# Nanobody changes against a Neptuniibacter glyoxalase-family protein

The target is a glyoxalase/bleomycin resistance protein/dioxygenase from Neptuniibacter.

Target sequence: MDFEFYAQRVFVTGFTEAVEFYSKVFSREPEFSDQSLGWAEFNLGGAKLALERLDADSDEVKELVGRFVGISLQVEDVSQSYRELVEQGVKFTGEPEKQVWGGTLAHFSDPEGNVISLFSM

Starting nanobody, numbered sequentially like the target: QVQLQESGGGLVQSGGSLRLSCAASRNNASILVAGWYRQAPGNQRELVASIGRFGGKRYVDSVKGRFTISRDIAENTVYLQMNSLNPEDTAVYYCKGLVDYDGEKSFYWGKGTQVTVSS

Predicted complex (target, then binder):
Amino acid sequence: MDFEFYAQRVFVTGFTEAVEFYSKVFSREPEFSDQSLGWAEFNLGGAKLALERLDADSDEVKELVGRFVGISLQVEDVSQSYRELVEQGVKFTGEPEKQVWGGTLAHFSDPEGNVISLFSM
Amino acid sequence: QVQLQESGGGLVQSGGSLRLSCAASRNNASILVAGWYRQAPGNQRELVASIGRFGGKRYVDSVKGRFTISRDIAENTVYLQMNSLNPEDTAVYYCKGLVDYDGEKSFYWGKGTQVTVSS
Repeated sequence: MDFEFYAQRVFVTGFTEAVEFYSKVFSREPEFSDQSLGWAEFNLGGAKLALERLDADSDEVKELVGRFVGISLQVEDVSQSYRELVEQGVKFTGEPEKQVWGGTLAHFSDPEGNVISLFSM
Repeated sequence: QVQLQESGGGLVQSGGSLRLSCAASRNNASILVAGWYRQAPGNQRELVASIGRFGGKRYVDSVKGRFTISRDIAENTVYLQMNSLNPEDTAVYYCKGLVDYDGEKSFYWGKGTQVTVSS
């Protein structure tokens, strides 16, 4: 049995706003997007980040929206990306910090509190 | 060329049931994400139910508890089971889907199927 990584799902209740946010952060349009179906896919170098809409009154919102997603996206220079994204109004949990393993790490939030990490070596 | 084909519409008395089907026209086409929409005369087409790539289902409030969307992956078909129908459900029902055909993905609409609920 062979496994391939397909997508990280990121759950949102404001789908249109989420598509706009991630399009801005990634500087690209989603590969697929449909507002009425509540599904979009961003191609991030072979793996995908998928936006999946939940109804705002769903019991699942408490568990799936506004979480630390647990993915790290590599960029050329986290400090440069941080400055560019902050200028665009993206919230970070802190400034980029050098790590004991040698890389530099920063974390940003989408409008609903989903947290995604950036790193560079 | 790929088309989505709806079937199962018709005339039914109030309180009755119908099951709509939506299938892709080609065997090597897979429906990945789908929704059922309806359009009554003089109205805009509106979403009724959807099923996500990983099986998550959504319904508008007016059909919750009465309609069920499902997908049979082996038959490559999406269904809408409609129970407890009332005249307000009268409309043309359309399927829309993200379809993978030979590695190419695109959205397609079906041509629609009429559902008429008599009082």

All structures and binding effects here are computed, so however plausible, they remain unmeasured predictions.

## CDR2 and the CDR3 contact with target Phe32

Step 1, G52S, is predicted to strengthen binding greatly. The CDR2 glycine has no steady target contact, whereas serine packs against target Trp39 and hydrogen-bonds to target Glu52. A small polar side chain apparently fills unused space and supplies a donor for the carboxylate. This design becomes the current lead.

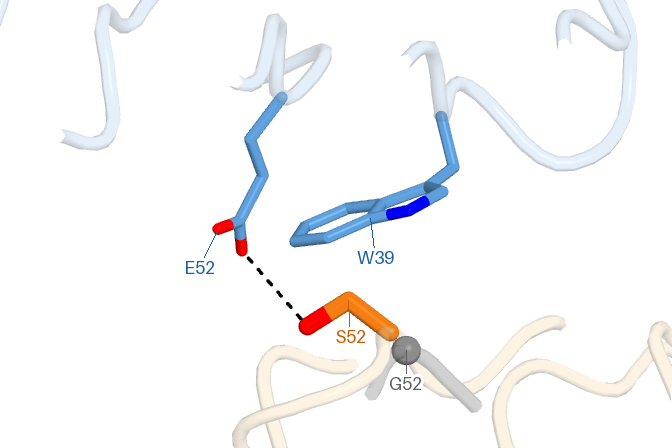
G52S beside target Trp39 and Glu52, with the old side chain gray, the new one orange and target residues blue. Each close-up shows one of several predicted models, with close polar atoms joined by dashes; a bond that most other predictions lack is treated as absent in the text.

In step 2, L98T+F107N is predicted to weaken binding sharply. In CDR3, Thr98 still meets target Phe32, but Asn107 trades phenylalanine's packing against target Phe32, Ser33, Asp34 and Leu37 for a hydrogen bond to Asp34. Lost nonpolar coverage is a likely cause, and both changes are dropped.

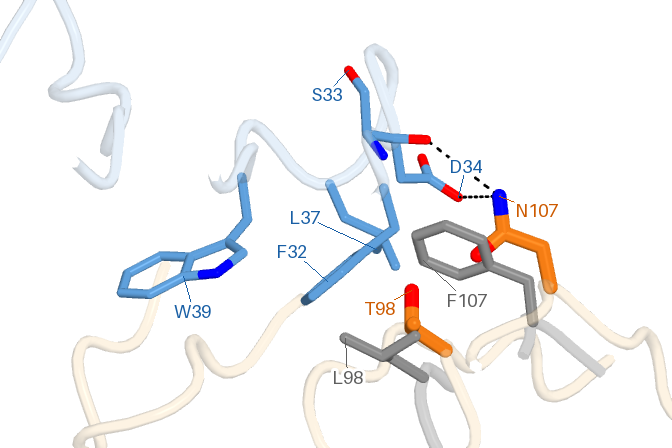
L98T+F107N with target Phe32, Ser33, Asp34 and Leu37.

Step 3, S50P, leaves predicted binding about the same. Serine and proline both rest against target Leu37, so the ring seems to offer nothing new. CDR2 keeps Ser50.

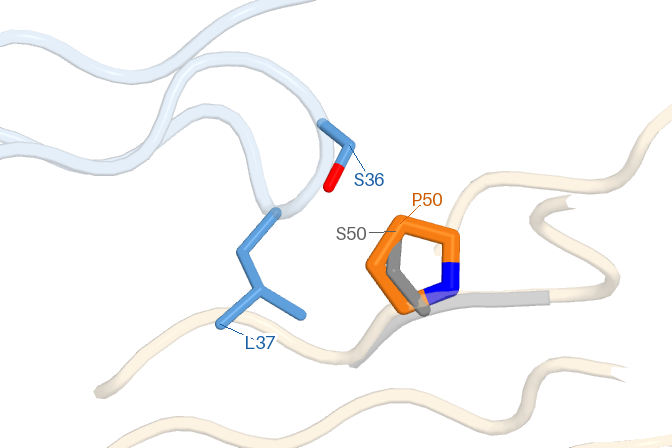
S50P near target Ser36 and Leu37.

With G56T in step 4, predicted binding is again essentially unchanged. The CDR2 glycine only grazes target Glu52, and threonine hydrogen-bonds to it, but an added bond may merely replace one made with water. The change is not adopted.

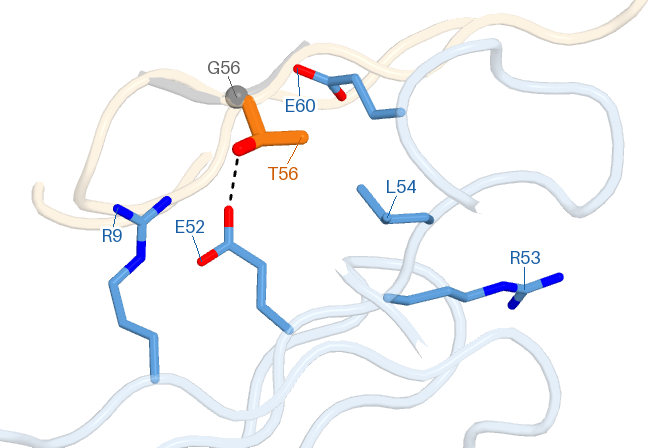
G56T among target Arg9, Glu52, Arg53 and Leu54.

R53P, in step 5, is predicted to strengthen binding. The binder's CDR2 arginine hydrogen-bonds to target Tyr6 and forms a salt bridge with target Glu41, while proline retains only the packing on target Trp39. However, binder Lys105 in CDR3 takes over both polar partners, despite lying near target Lys48. Proline may make room for this lysine and stiffen the loop. It joins the current lead.

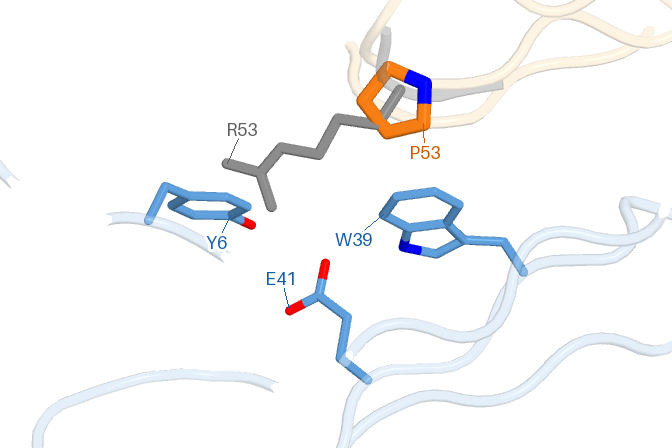
R53P with target Tyr6, Trp39 and Glu41.

Step 6 introduces L98W+F107W, and a large weakening of binding is predicted. Trp98 still packs on target Phe32, but Trp107 only brushes it and loses the other contacts of Phe107. Binder Lys105 also parts from target Tyr6, Phe32 and Glu41. The two bulky rings probably distort the fit of CDR3, and neither is kept.

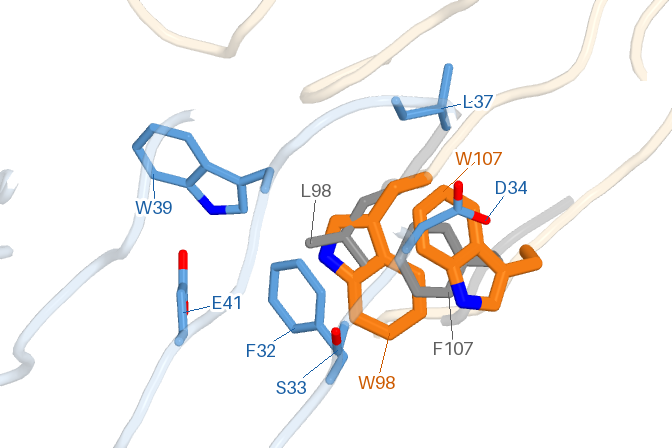
L98W+F107W beside target Phe32, Asp34, Leu37 and Glu41.

For step 7, L32G+S106A, the prediction is stronger binding. Binder Leu32 in CDR1 has only a marginal contact with target Tyr6, which glycine loses, and CDR3 position 106 skims target Phe32 as either serine or alanine. Elsewhere, binder Arg58 gains a hydrogen bond to the backbone of target Leu37, and binder Asp61 no longer lies near the like-charged target Asp57. The benefit may therefore be indirect. Both changes carry forward.

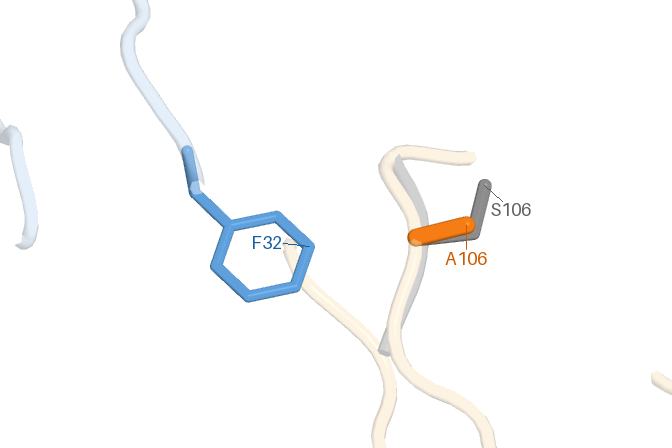
S106A, from L32G+S106A, next to target Phe32.

## The surface from target Glu52 to Asp55

Step 8, S30R+R58Y, has little net effect on predicted binding. CDR1 position 30 makes no steady target contact with either side chain. In CDR2, Tyr58 keeps the arginine's packing on target Arg53 and Asp55 and removes its like-charge approach to Arg53, but gives up its backbone hydrogen bonds and the Asp55 salt bridge. Framework Lys64 now pairs with target Asp55, and binder Ser50 hydrogen-bonds to target Arg53. Gains and losses appear to cancel, and the current lead stands.

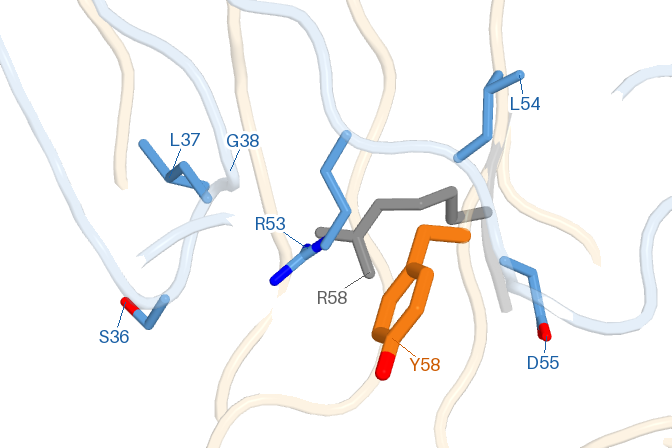
R58Y, from S30R+R58Y, with target Ser36, Leu37, Arg53 and Asp55.

Step 9 combines S30R+G56T+R58Y and is predicted to strengthen binding. The exchanges around Tyr58 recur, and Thr56 now packs against target Glu52 as well as hydrogen-bonding to it. Framework Leu47 reaches target Ser36, although binder Lys105 loses its bond to target Tyr6. Only G56T separates this design from step 8, yet it was neutral in step 4, which suggests that its value depends on the surrounding residues. All three changes enter the current lead.

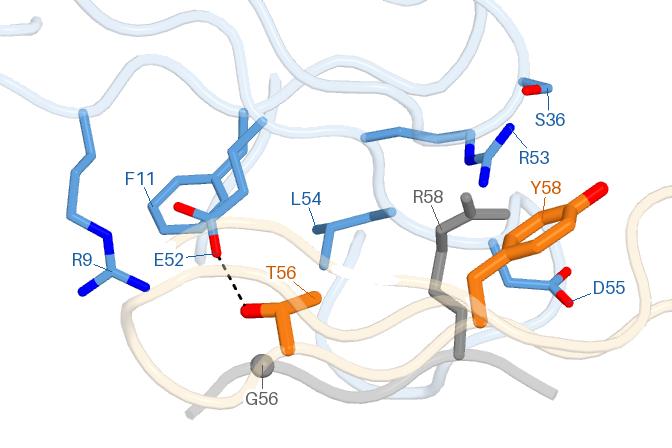
G56T and R58Y, from S30R+G56T+R58Y, along target Glu52, Arg53, Leu54 and Asp55.

## Contacts around target Leu37 and Glu41

In step 10, S50L+K96Y is predicted to weaken binding substantially. Leu50 still packs on target Leu37 but cannot hydrogen-bond to target Arg53 as serine does. In CDR3, Tyr96 replaces the lysine's salt bridge to target Asp34 with a hydrogen bond and packing. Losing the charge pair may matter, as may crowding near Leu37. The pair is set aside.

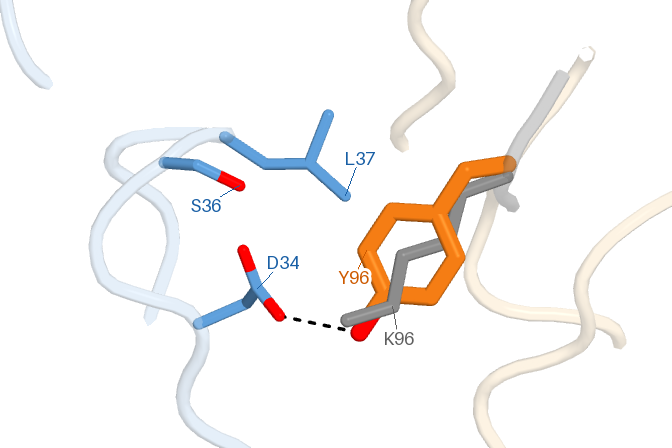
K96Y, from S50L+K96Y, facing target Asp34, Ser36 and Leu37.

S50I+K105Y, step 11, likewise gives much weaker predicted binding. Ile50 forfeits the hydrogen bond to target Arg53, and binder Tyr58 loses its packing there. Tyr105 stays against target Phe32 but has no charge to pair with target Glu41. Relief from the nearby target Lys48 apparently does not repay these losses, and neither change is retained.

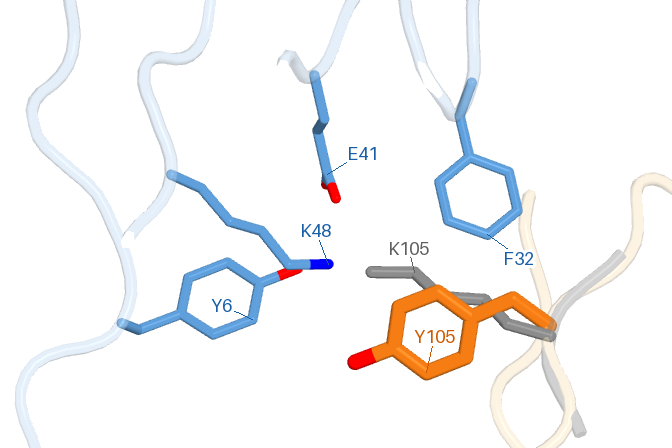
K105Y, from S50I+K105Y, with target Tyr6, Phe32, Glu41 and Lys48.

## Target Trp39 and the flanking surfaces

Step 12 tests S52A+Y58L, which is predicted to weaken binding. Ala52 preserves packing on target Trp39 and Glu52 but lacks the hydroxyl that bonds to Glu52. Leu58 packs along target Arg53, Leu54 and Asp55, while binder Ser50 loses its bond to target Arg53 and binder Phe54 leaves Trp39. Packing alone seems insufficient on this polar surface. The current lead is unchanged.

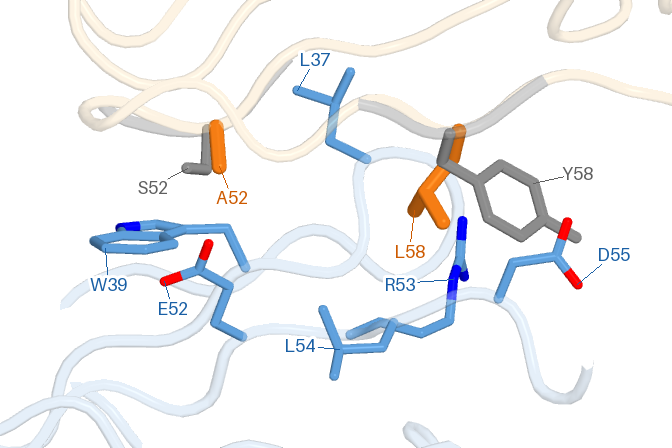
S52A+Y58L with target Trp39, Glu52, Arg53 and Asp55.

With G35L+P53W+T56R in step 13, binding is predicted to weaken severely. No reliable bound arrangement emerges, so the new contacts cannot be described. In the current lead, binder Gly35 (CDR1), Pro53 and Thr56 lie by target Leu37, Trp39 and Glu52, respectively. Enlarging all three may exceed the available space, and the set is discarded.

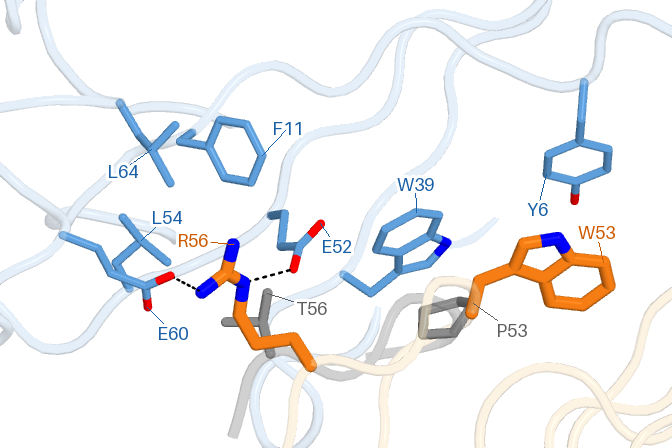
P53W and T56R, from G35L+P53W+T56R, with target Tyr6, Trp39 and Glu52.

Step 14, S50G+Y58I+L98Y, brings a steep predicted drop in binding strength. Gly50 hardly reaches target Leu37 and loses the bond to target Arg53, and Ile58 packs on Leu37 in place of Arg53. Tyr98 maintains contact with target Phe32, but binder Lys105 does not, and the salt bridge from binder Lys64 to target Asp55 disappears. The losses are too dispersed to assign to one change, and none is kept.

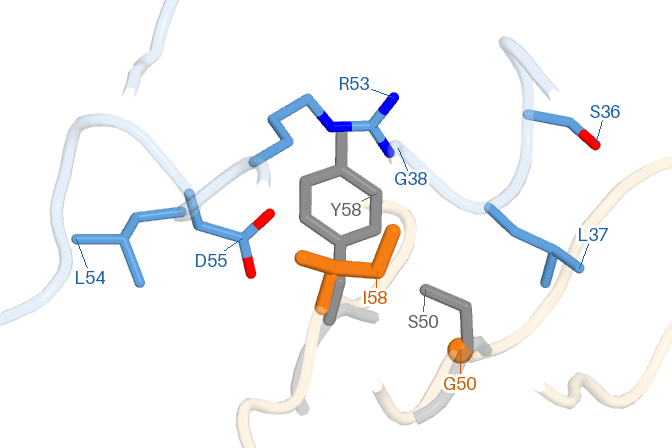
S50G and Y58I, from S50G+Y58I+L98Y, near target Leu37, Arg53 and Asp55.

In step 15, A34L+L98P+K105M is predicted to weaken binding markedly. Leu34 in CDR1 has the same faint contact with target Leu37 as alanine, and Pro98 still meets target Phe32. Met105, however, holds no steady contact, giving up Phe32 and the salt bridge to target Glu41. That loss could contribute, as could a proline-induced shift in CDR3. The current lead stays.

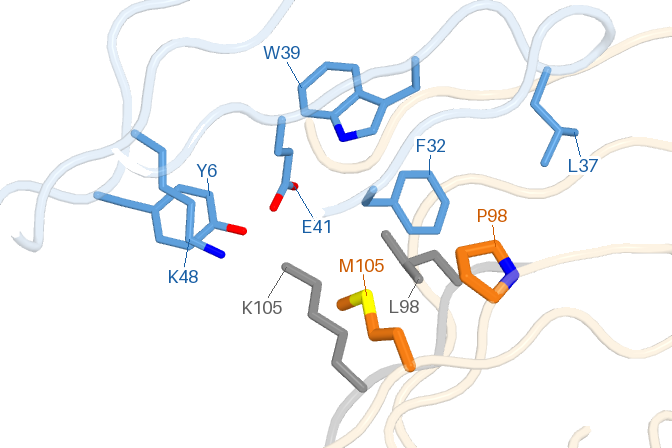
L98P and K105M, from A34L+L98P+K105M, with target Phe32, Glu41 and Lys48.

Y58N, in step 16, is predicted to weaken binding. Asparagine hydrogen-bonds to the backbone of target Arg53 and Asp55 but loses tyrosine's packing on Arg53, and binder Lys64 switches from target Asp55 to Asp57. Broad side-chain contact appears more valuable here than the added hydrogen bonds, and Tyr58 remains.

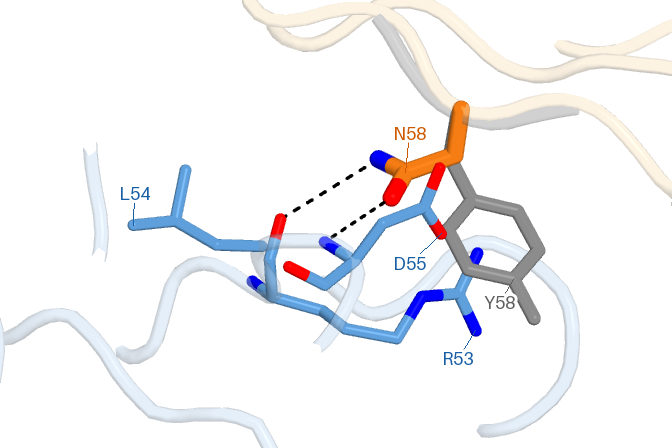
Y58N against target Arg53, Leu54 and Asp55.

## The resulting interface

The best design is that of step 9, carrying S30R+L32G+G52S+R53P+G56T+R58Y+S106A. It has a confidently modelled interface and is predicted to bind far more strongly than the starting nanobody.

Final sequence: QVQLQESGGGLVQSGGSLRLSCAASRNNARIGVAGWYRQAPGNQRELVASISPFGTKYYVDSVKGRFTISRDIAENTVYLQMNSLNPEDTAVYYCKGLVDYDGEKAFYWGKGTQVTVSS

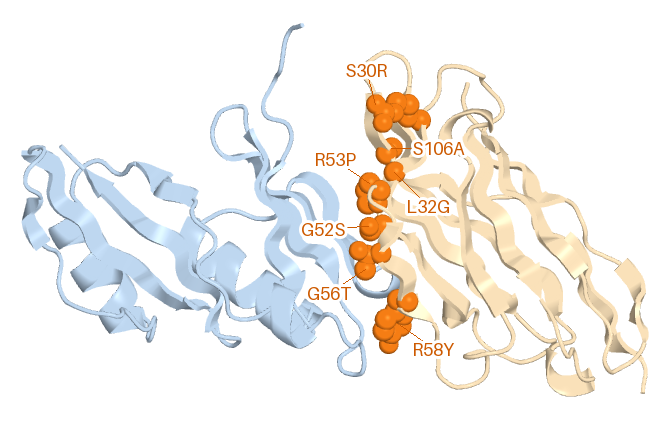
The final complex, with the target pale blue, the binder pale orange and side chains that differ from the start as orange spheres.

The predictions favor compact residues in CDR2 against target Trp39 and Glu52: a small hydroxyl at binder position 52, proline at 53 and, in this context, threonine at 56. Binder position 58 suits a long or broad side chain across target Arg53 and Asp55, with tyrosine preferred to asparagine and comparable to arginine. Binder Ser50 both touches target Leu37 and hydrogen-bonds to target Arg53. Binder Val33, Tyr37 and Phe54, never varied, add packing around target Leu37 and Trp39.

In CDR3, the favored design places Leu98 on target Phe32, Phe107 across target Ser33, Asp34 and Leu37, and lysines 96 and 105 opposite target Asp34 and Glu41. The predictions argue against removing those charges, making the nonpolar pair polar or much larger, and adding bulk at several small contact positions at once. Because these unfavorable changes come in groups, their individual costs remain uncertain.